# Antibody Fv mutations against an archaeal AsnC/Lrp ligand-binding domain

This site mixes acidic and basic side chains with small polar residues and exposed hydrocarbon, spread over helix, strand and loop. Covering such a surface displaces water from its polar groups, and a binder has to offset that cost. The target is an archaeal transcription regulator AsnC/Lrp ligand binding domain-containing protein, possibly a single domain of it.

Target sequence: MEKAYILIGCELGAEGEIVEKIKHMDRVKDARVVYGDYDIVVEAEASTDVQLDNLITKKIRKMEKVRSTMTLGVVS

Starting Fv: VH: QVQLVQSGAEVKKPGASVKVSCKASGYTSDVNIIHWVRQAPGQGLEWMGRILLAVGLIKYAPRLQDRVTMTRDTSTSTVYMELSSLRSEDTAVYYCARDDDHPLAYWGQGTTVTVSS VL: DVVMTQSPLSLPVTLGQPASISCKSSQSLQDSEGNTQLNWFQQRPGQSPRRLIYEVSNRDSGVPDRFSGSGSGTDFTLKISRVEAEDVGVYYCMQSLQEPYTFGQGTRLEIK

In silico complex, binder last:
Amino acid sequence: MEKAYILIGCELGAEGEIVEKIKHMDRVKDARVVYGDYDIVVEAEASTDVQLDNLITKKIRKMEKVRSTMTLGVVS
Amino acid sequence: QVQLVQSGAEVKKPGASVKVSCKASGYTSDVNIIHWVRQAPGQGLEWMGRILLAVGLIKYAPRLQDRVTMTRDTSTSTVYMELSSLRSEDTAVYYCARDDDHPLAYWGQGTTVTVSS
Amino acid sequence: DVVMTQSPLSLPVTLGQPASISCKSSQSLQDSEGNTQLNWFQQRPGQSPRRLIYEVSNRDSGVPDRFSGSGSGTDFTLKISRVEAEDVGVYYCMQSLQEPYTFGQGTRLEIK
């Protein structure tokens, strides 16, 4: 089981639509609009490293209005 | 064809560090996960850790986490494994291995590290 | 850590005869999607390991069909239907359900 938080920077005003799309993705436990240097935080949990890598690189990063991501691995 | 080419053999004294490189070449899937696995002479295989190259997430085997450091250079498709405070029991062949959609699909040729006084 | 136990550790086999290697895990290797994270590797003398089988029974490209994997839960088997000279080496099972990934002790297959 691989857990991570993904911080997303997006185009201004796109936060709500991105959150709604991400909430429906497999392996996403939660997604929320936040304040700070990033606009959205995603909690993800996957059975394997490959599944987690695919969520980030093939799904989230491919969204048109997503400009940046930072991934934080869960230690415990 | 995917190839992983590792740096050459190393001879080190106890207490030193060693840094082994692994360069990926050829066509691959979109999956970029590199593992390090070592094999002491006449022994089995020990997983040391892995790095998710695209996102930079690293996990180390708990037995080694205080001494191993993995880094990447995405511009050259190269990963590095550094093991510090070397002991004689670190004498082993060190392999890098890369996932396809499943773990440890492609293996490097191995790098022999010998630790002797 | 998940402990992987192989038997036998030494397996002398006559050419053309079948071989069977057992691997047992200290816990179920089934993930939350129903896939079982058990893999088999072959290491020929002087060579790097080579993956033969992933997810219990799926042969990698280029692996002869005389190799087959089976099992579920905690009990797994690698079979070679007719051993050939090129099959000499050490065979390892490995779990990839959780990190650290762990290998069995290895089974040395030799032609007698």
């Amino acid at each position: 089981m691989e857990k991570a938080y993904i911080l997303i920077g997006c185009e201004l005003g796109a936060e709500g639509e991105i959150v709604e799309k991400i909430k429906h993705m497999d392996r996403v436990k939660d997604a929320r609009v936040v304040y700070g240097d990033y606009d959205i935080v995603v909690e993800a949990e996957a059975s394997t490293d490959v599944q987690l890598d695919n969520l980030i690189t093939k799904k989230i990063r491919k969204m048109e209005k997503v400009r940046s991501t930072m991934t934080l691995g869960v230690v415990s | 064809q995917v190839q992983l080419v590792q740096s050459g053999a190393e001879v080190k004294k106890p207490g030193a560090s060693v840094k082994v490189s692994c360069k990926a070449s050829g066509y691959t899937s979109d999956v970029n996960i590199i593992h390090w696995v070592r094999q002491a002479p006449g022994q089995g295989l020990e997983w040391m850790g892995r790095i998710l190259l695209a996102v930079g997430l690293i996990k180390y085997a708990p037995r080694l986490q205080d001494r191993v450091t993995m880094t990447r250079d995405t511009s050259t498709s190269t990963v590095y494994m550094e093991l510090s405070s070397l002991r004689s029991e670190d004498t082993a062949v060190y392999y890098c291995a890369r996932d396809d959609d499943h773990p440890l699909a492609y293996w490097g040729q191995g790098t022999t590290v010998t630790v002797s006084s | 850590d998940v402990v992987m136990t192989q038997s036998p550790l030494s397996l002398p086999v006559t050419l053309g005869q079948p071989a069977s290697i057992s691997c047992k895990s200290s816990q179920s290797l089934q993930d939350s999607e129903g896939n079982t994270q058990l893999n088999w590797f072959q290491q020929r003398p002087g060579q790097s390991p080579r993956r033969l089988i992933y997810e219990v029974s799926n042969r990698d490209s280029g692996v002869p069909d005389r190799f087959s994997g089976s099992g579920s839960g905690t009990d797994f088997t690698l079979k070679i239907s007719r051993v050939e000279a090129e099959d000499v080496g050490v065979y390892y099972c490995m779990q990839s359900l959780q990190e650290p990934y762990t290998f069995g002790q290895g089974t040395r297959l030799e032609i007698k």

All structures and binding outcomes here are computed predictions, not measurements. Binder residues carry the label VH or VL, and all others belong to the target. Numbering is sequential along each chain and follows no antibody scheme.

## Trial 1: VL p.Glu99Ser and VL p.Tyr101Lys

Once these mutations are made, the predicted interaction is stronger than that of the starting Fv. In CDR-L3, VL Glu99 sits near the like charges of target Glu2 and Asp49, whereas serine only grazes Glu2. VL Tyr101 hardly reaches Asp49, while lysine forms a salt bridge with Glu2. Relieved repulsion and new attraction may both contribute, and the pair is carried forward as the running best.

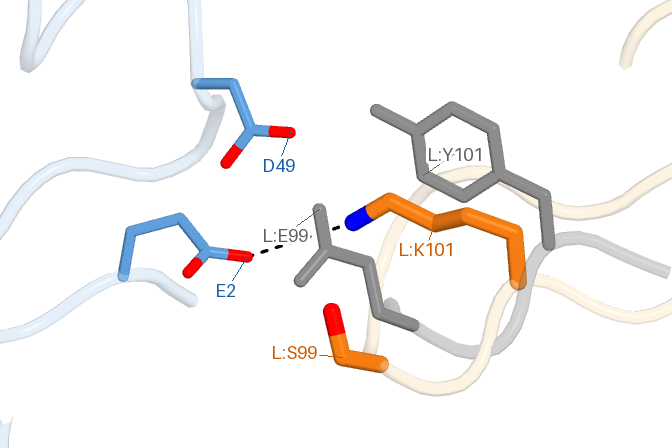
VL p.Glu99Ser and p.Tyr101Lys near Glu2 and Asp49, with old side chains gray, new ones orange and target residues blue. Each close-up shows one of several predicted models, with close polar atoms joined by dashes; some don't hold up in repeat predictions, and the text doesn't count them.

## Trial 2: VH p.Leu52Thr

This mutation is expected to weaken the complex. VH Leu52, in CDR-H2, rests against target Asp49 and Asp53, but threonine keeps only a faint contact with Asp53. The shorter side chain probably cannot span the gap to the helix, and leucine stays.

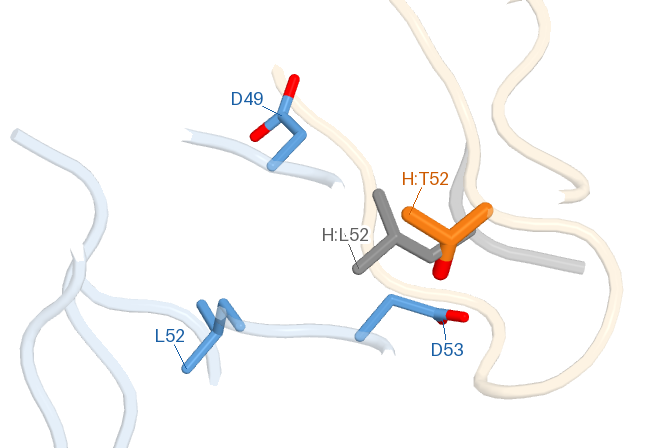
VH p.Leu52Thr beside target Asp49, Leu52 and Asp53.

## Trial 3: VH p.Arg50Gln and VL p.Ser32Tyr

Against the running best, the predicted binding outcome is a loss. VH Arg50, in CDR-H2, forms salt bridges with target Glu2 and Asp49; glutamine offers just a hydrogen bond to Asp49, although VH Lys59 gains a bridge there. In CDR-L1, VL Tyr32 trades serine's hydrogen bond to Ser47 for packing against Met1 and Ser47. Removing a positive charge between acids is a plausible cost, but the two effects are not separated. Neither mutation is kept.

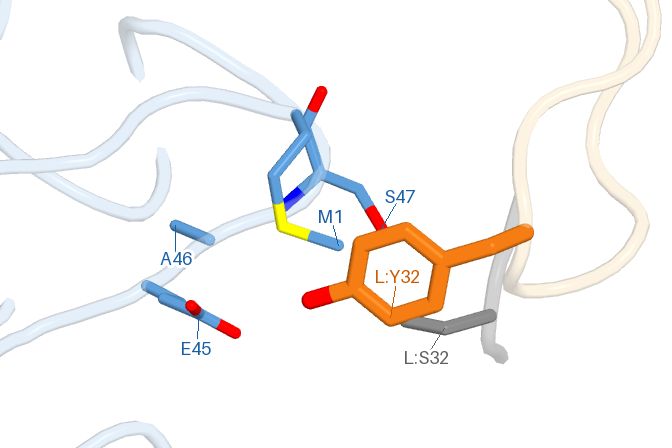
VL p.Ser32Tyr beside target Met1, Glu45, Ala46 and Ser47.

## Trial 4: VH p.Val55Tyr and VH p.Asp100Trp

The computed call for this pair is worse. VH Val55, in CDR-H2, lies against target Ile56 and Thr71. Tyrosine also reaches Thr57, but the backbone hydrogen bond from VH Ala54 to Arg61 disappears. In CDR-H3, VH Trp100 skims Val50 just as aspartate does. Added bulk may displace CDR-H2, and both mutations are dropped.

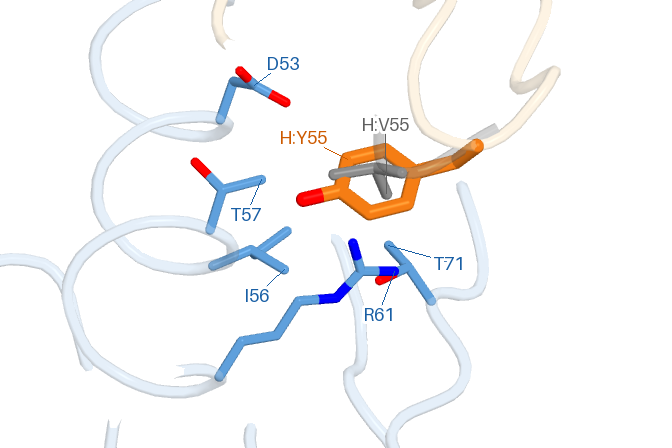
VH p.Val55Tyr among target Ile56, Thr57, Arg61 and Thr71.

## Trial 5: VH p.Ile33Gly and VH p.Leu57His

Once these mutations are made, the predicted interaction is severely undermined. In the running best, VH Ile33 of CDR-H1 covers target Asp49 and Val50, and VH Leu57 of CDR-H2 covers Thr71 and Gly73. The variant cannot be placed reliably on the target, so its contacts are unknown. Glycine removes a side chain and histidine adds polarity, suggesting lost hydrophobic support. The running best stands.

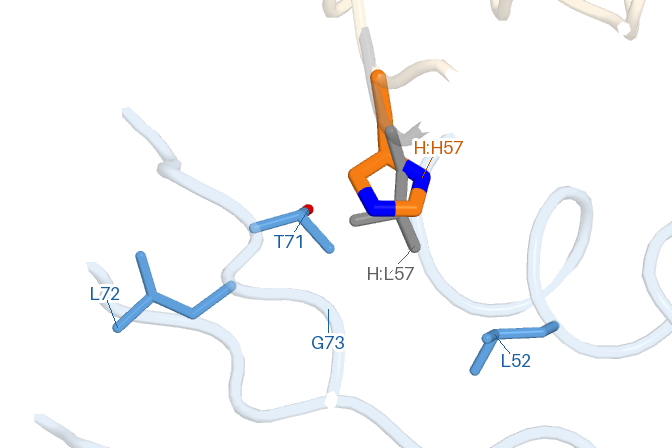
VH p.Leu57His with target Leu52, Thr71, Leu72 and Gly73.

## Trial 6: VH p.Leu52Gln and VH p.Val55Leu

These mutations are expected to weaken the complex. VH Gln52 only brushes target Asp49 and Asp53, where leucine fits closely. VH Leu55 keeps valine's contact with Ile56 but exchanges Thr71 for Thr57, and VH Ala54 again loses its bond to Arg61. Looser packing or a shifted loop could be responsible. Neither is retained.

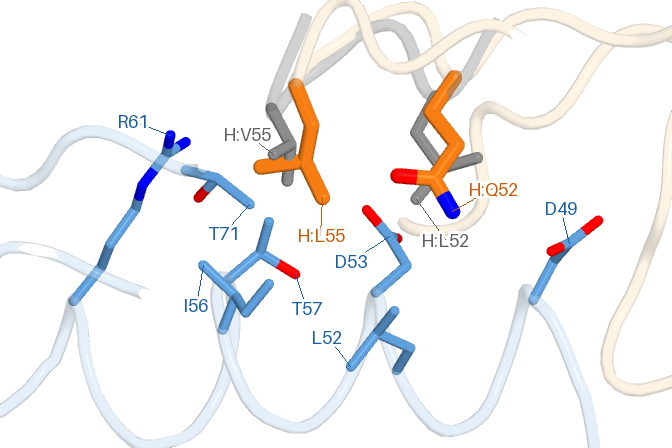
VH p.Leu52Gln and p.Val55Leu facing target Asp49, Asp53, Ile56, Thr57, Arg61 and Thr71.

## Trial 7: VL p.Gln98His and VL p.Ser99Asn

Compared with the running best, the predicted binding outcome is a gain. VL Asn99 hydrogen-bonds to target Glu2, which serine scarcely reaches, while neither residue at VL position 98 makes a lasting contact. An amide can donate to a carboxylate without repelling it, a likely explanation, although the mutations are not tested separately. Both enter the running best.

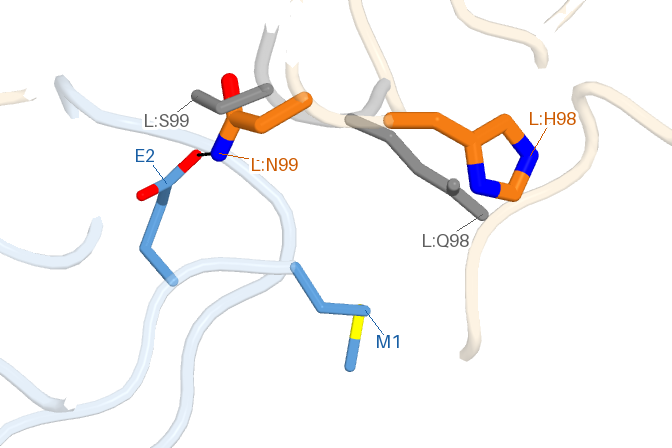
VL p.Gln98His and p.Ser99Asn near target Met1 and Glu2.

## Trial 8: VH p.Leu57Trp and VL p.Ser32Asn

The prediction calls this pair worse. VH Leu57 contacts target Thr71, whereas tryptophan spreads over Glu2, Ala4, Leu52, Thr71 and Gly73. VL Asn32 meets Met1 and replaces serine's hydrogen bond to Ser47 with one involving backbone. These broader contacts do not explain the loss, and the pair is discarded.

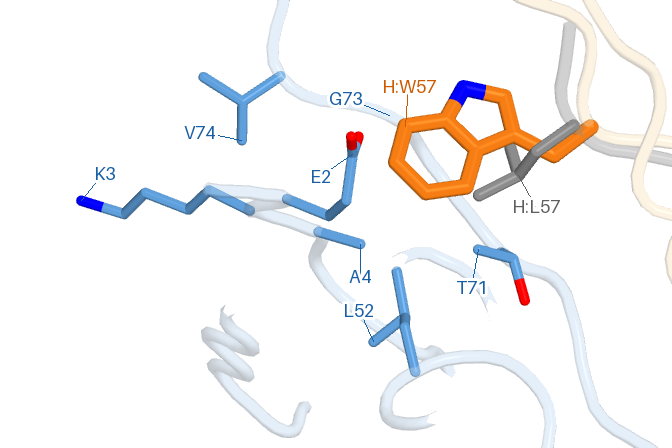
VH p.Leu57Trp among target Glu2, Ala4, Leu52, Thr71 and Gly73.

## Trial 9: VH p.Ile33Trp and VH p.Arg50Lys

With these mutations made, the modelled interaction is greatly weakened. VH Ile33 and VH Arg50 both meet target Asp49 in the running best, and no dependable arrangement emerges for the variant. Tryptophan may crowd the helix, while lysine keeps the charge but lacks arginine's broad guanidinium group for spanning Glu2 and Asp49. Either could matter, and neither is kept.

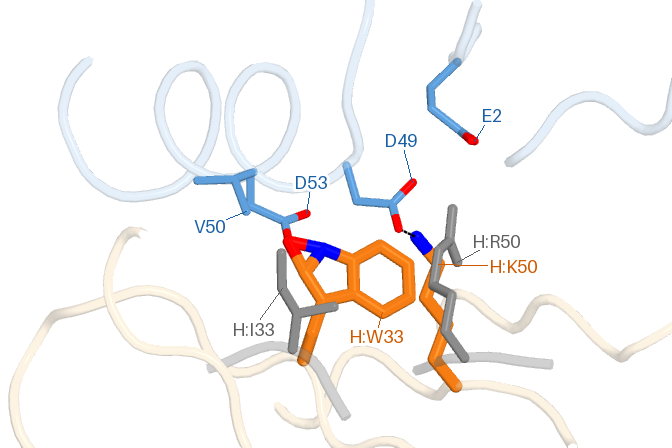
VH p.Ile33Trp and p.Arg50Lys with target Glu2, Asp49, Val50 and Asp53.

## Trial 10: VH p.Asp99Val and VL p.Gln37Asn

This pair is expected to weaken the complex. VH Val99, in CDR-H3, removes a negative charge near target Asp49 but only grazes Val50. VL Asn37, in CDR-L1, contacts Thr48 as marginally as glutamine does. Elsewhere, VH Asp30 leaves Lys58, VH Leu52 leaves Asp49, and VL Lys101 loses its bridge to Glu2. These losses may outweigh any relief of repulsion, and the running best is unchanged.

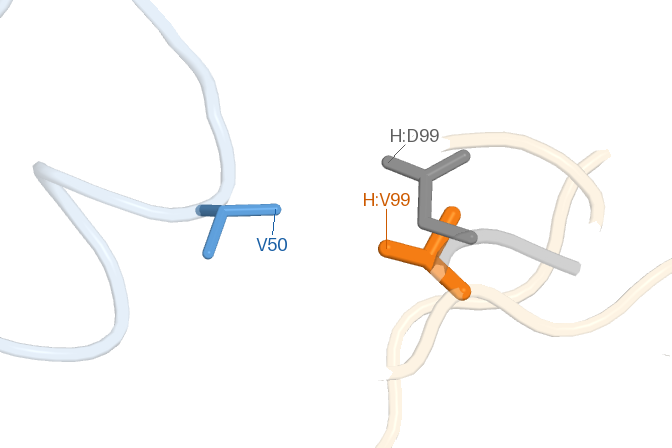
VH p.Asp99Val beside target Val50.

## Trial 11: VL p.Gln37Tyr

Relative to the running best, the predicted binding outcome is a large gain. Glutamine hardly meets target Thr48, whereas VL Tyr37 lies against both Ser47 and Thr48. Ser47 also gains a hydrogen bond from VL Asp31 and packing from VL Leu97. The hydrogen bonds from VL Ser32 to Ser47 and VL Glu33 to Gln51 are lost, as is a bridge from VL Lys101 to Asp49. The broad ring apparently seats this target loop well enough to compensate, and it is carried forward.

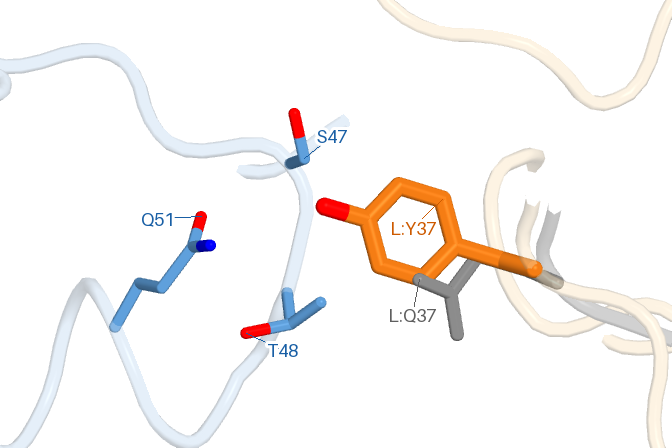
VL p.Gln37Tyr beside target Ser47, Thr48 and Gln51.

## Trial 12: VH p.Leu52Met

The computed call is no appreciable difference. VH Met52 keeps leucine's contact with target Asp49 and adds target Leu52 and Asp53, while VL Tyr37 gains a hydrogen bond to Gln51. A similarly sized hydrophobic side chain seems to do the same job, with no evident benefit from the extra contacts. Leucine remains.

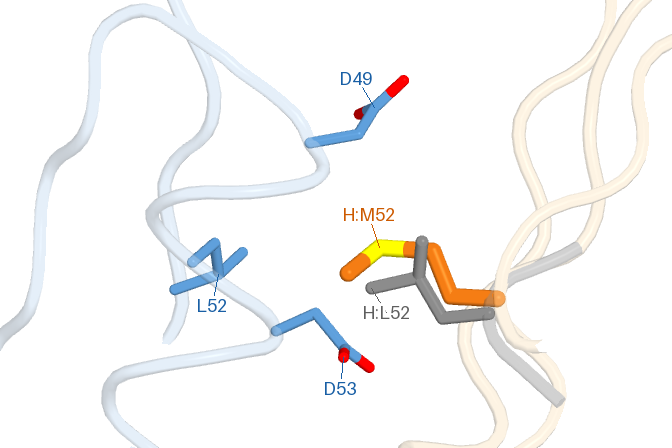
VH p.Leu52Met beside target Asp49, Leu52 and Asp53.

## Trial 13: VH p.Asn32Asp and VH p.Ala54Pro

Once these mutations are made, the predicted interaction is undermined. VH position 32, in CDR-H1, stays at the fringe of target Asp53. VH Pro54 preserves alanine's backbone bond to Arg61 and adds contact with Thr57. The contacts give no clear cause, though an acid near Asp53 or proline's rigidity could be unfavorable. Both are dropped.

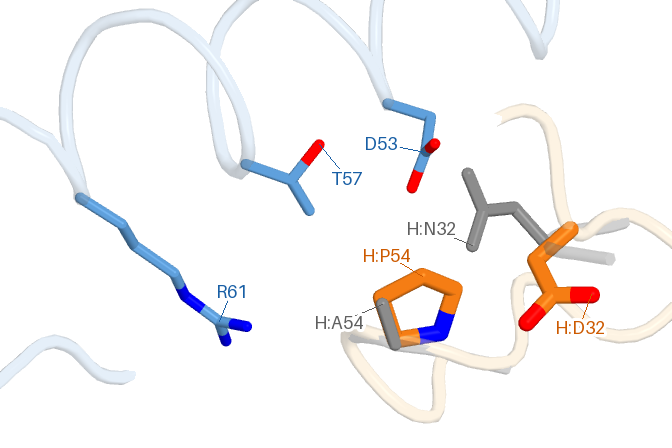
VH p.Asn32Asp and p.Ala54Pro near target Asp53, Thr57 and Arg61.

## Trial 14: VL p.His98Gln and VL p.Asn99Glu

Restoring these starting residues is expected to weaken the complex sharply. VL position 98 only brushes target Met1 either way. VL Asn99 hydrogen-bonds to Glu2 and the Met1 backbone, whereas glutamate loses those bonds and puts negative charge near Glu2 and Asp49. That exchange probably dominates, despite a regained bridge from VL Lys101 to Asp49. The running best stands.

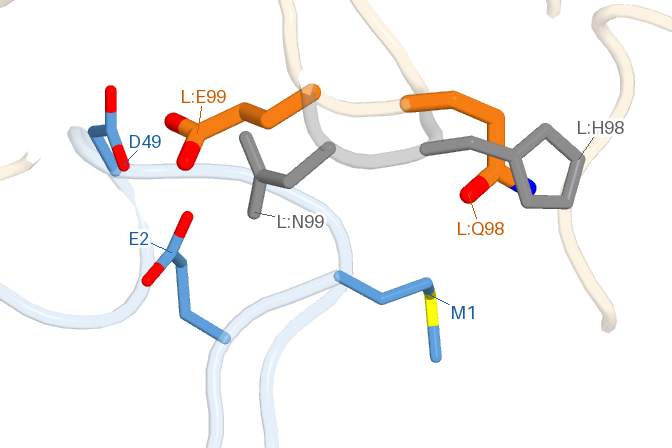
VL p.His98Gln and p.Asn99Glu near target Met1, Glu2 and Asp49.

## Trial 15: VH p.Ala54Gln and VL p.Leu97Val

Set against the running best, the predicted binding outcome is a wash. VH Gln54 keeps the backbone bond to target Arg61. VL Val97, in CDR-L3, keeps the backbone-to-backbone bond with Met1 but loses contact with Ser47. Elsewhere, VH Ile33 reaches Asp53, VL Lys101 bridges to Asp49, and VH Leu52 leaves Asp49. Bonding through backbone may explain the tolerance for these side chains. Neither mutation is adopted.

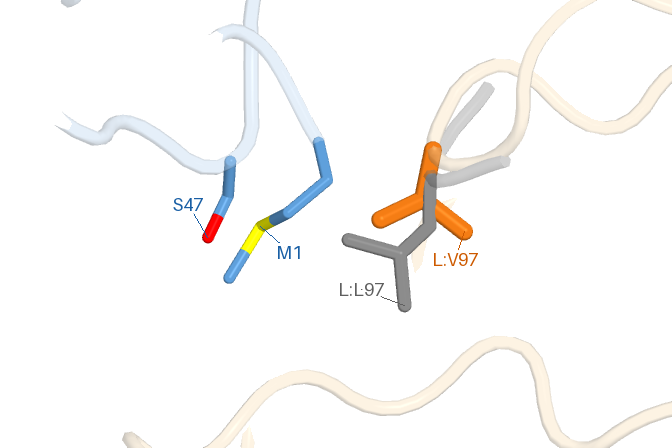
VL p.Leu97Val beside target Met1 and Ser47.

## Trial 16: VH p.Leu52Arg and VH p.Lys59Asn

The prediction calls this pair far worse. VH Arg52 retains packing against target Asp49 and adds salt bridges with Asp49 and Asp53, while VL Tyr37 gains a hydrogen bond to Gln51. However, VH Asn59, in CDR-H2, gives up lysine's bridge to Glu2 and finds no stable partner. Losing that bridge or partly burying arginine may cost more than the new pairs return. Both are discarded.

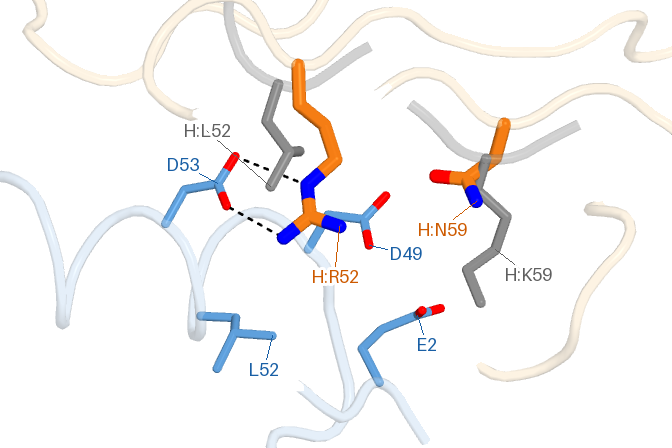
VH p.Leu52Arg and p.Lys59Asn with target Glu2, Asp49, Leu52 and Asp53.

## Trial 17: VL p.Glu33Gln and VL p.Tyr37Glu

With these CDR-L1 mutations made, the modelled interaction is weakened. VL Gln33 reduces a salt bridge with target Arg27 to a glancing contact. VL Glu37 still lies against Thr48 but lacks tyrosine's contact with Ser47. Either loss could contribute, despite a bridge gained from VL Lys101 to Asp49. Neither mutation is kept.

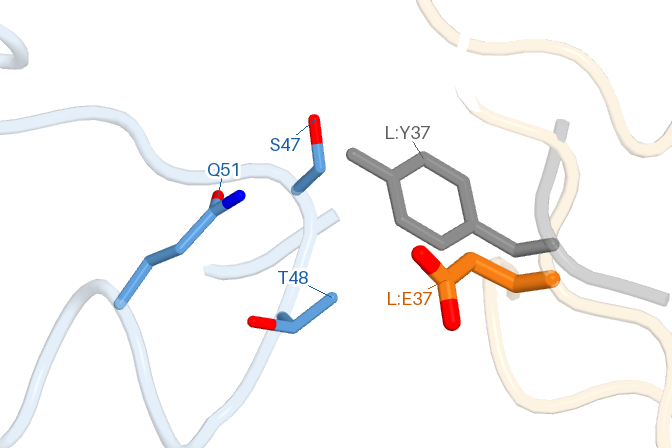
VL p.Tyr37Glu beside target Ser47, Thr48 and Gln51.

## Trial 18: VL p.Tyr37Asn

This mutation is expected to weaken the complex greatly. Tyrosine covers target Ser47 and Thr48, but VL Asn37 scarcely reaches Thr48. The hydrogen bonds from VL Asp31 to Ser47 and VL Leu97 to Met1 also vanish, although VL Ser32 regains its bond to Ser47 and VH Asp99 no longer sits close to Asp49. The ring thus appears to support neighboring contacts as well as its own. Tyrosine stays.

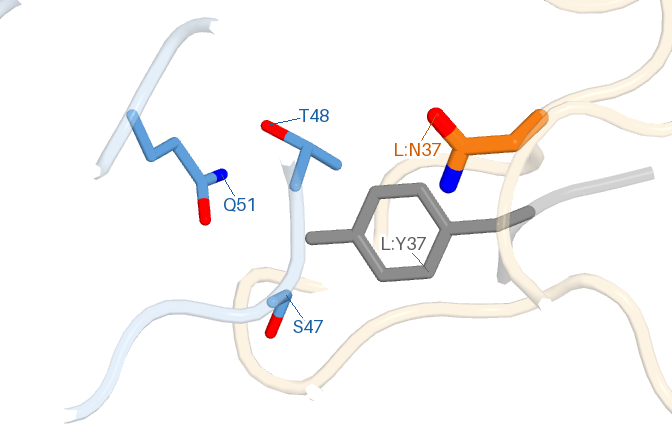
VL p.Tyr37Asn beside target Ser47, Thr48 and Gln51.

## The final design

The overall best comes from trial 11 and is predicted to bind far better than the starting Fv, with a confidently modelled interface. Relative to the start, it carries VL p.Gln37Tyr, p.Gln98His, p.Glu99Asn and p.Tyr101Lys, with VH unchanged.

Final Fv: VH: QVQLVQSGAEVKKPGASVKVSCKASGYTSDVNIIHWVRQAPGQGLEWMGRILLAVGLIKYAPRLQDRVTMTRDTSTSTVYMELSSLRSEDTAVYYCARDDDHPLAYWGQGTTVTVSS VL: DVVMTQSPLSLPVTLGQPASISCKSSQSLQDSEGNTYLNWFQQRPGQSPRRLIYEVSNRDSGVPDRFSGSGSGTDFTLKISRVEAEDVGVYYCMQSLHNPKTFGQGTRLEIK

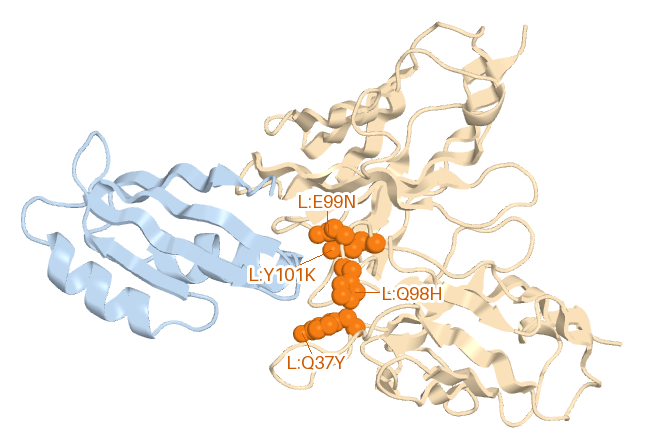
The whole final complex, with the target pale blue, the binder pale orange and side chains that differ from the start as orange spheres.

## What this target wants from a binder

Around target Glu2 and Asp49, the predictions favor positive charges and neutral hydrogen-bond donors: VH Arg50, VH Lys59, VL Lys101 and VL Asn99. Over Ser47 and Thr48 they favor the aromatic ring of VL Tyr37, the clearest single-residue effect, with VL Asp31 bonding to Ser47 and VL Glu33 pairing with Arg27.

Along the target helix and strand, they favor medium-sized hydrophobic side chains: VH Ile33, leucine or methionine at VH position 52, VH Val55 and VH Leu57. VH Ala54 and VL Leu97 make backbone bonds to Arg61 and Met1, and they tolerate the paired change to glutamine and valine.

The predictions argue against an acid at VL position 99 and short polar side chains at VL position 37 or VH position 52. Bulky aromatics at VH positions 33, 55 and 57, and replacements of VH Arg50 or VH Lys59, also look unfavorable, although that evidence comes only from paired mutations. Extra contacts, even salt bridges, do not by themselves ensure stronger predicted binding.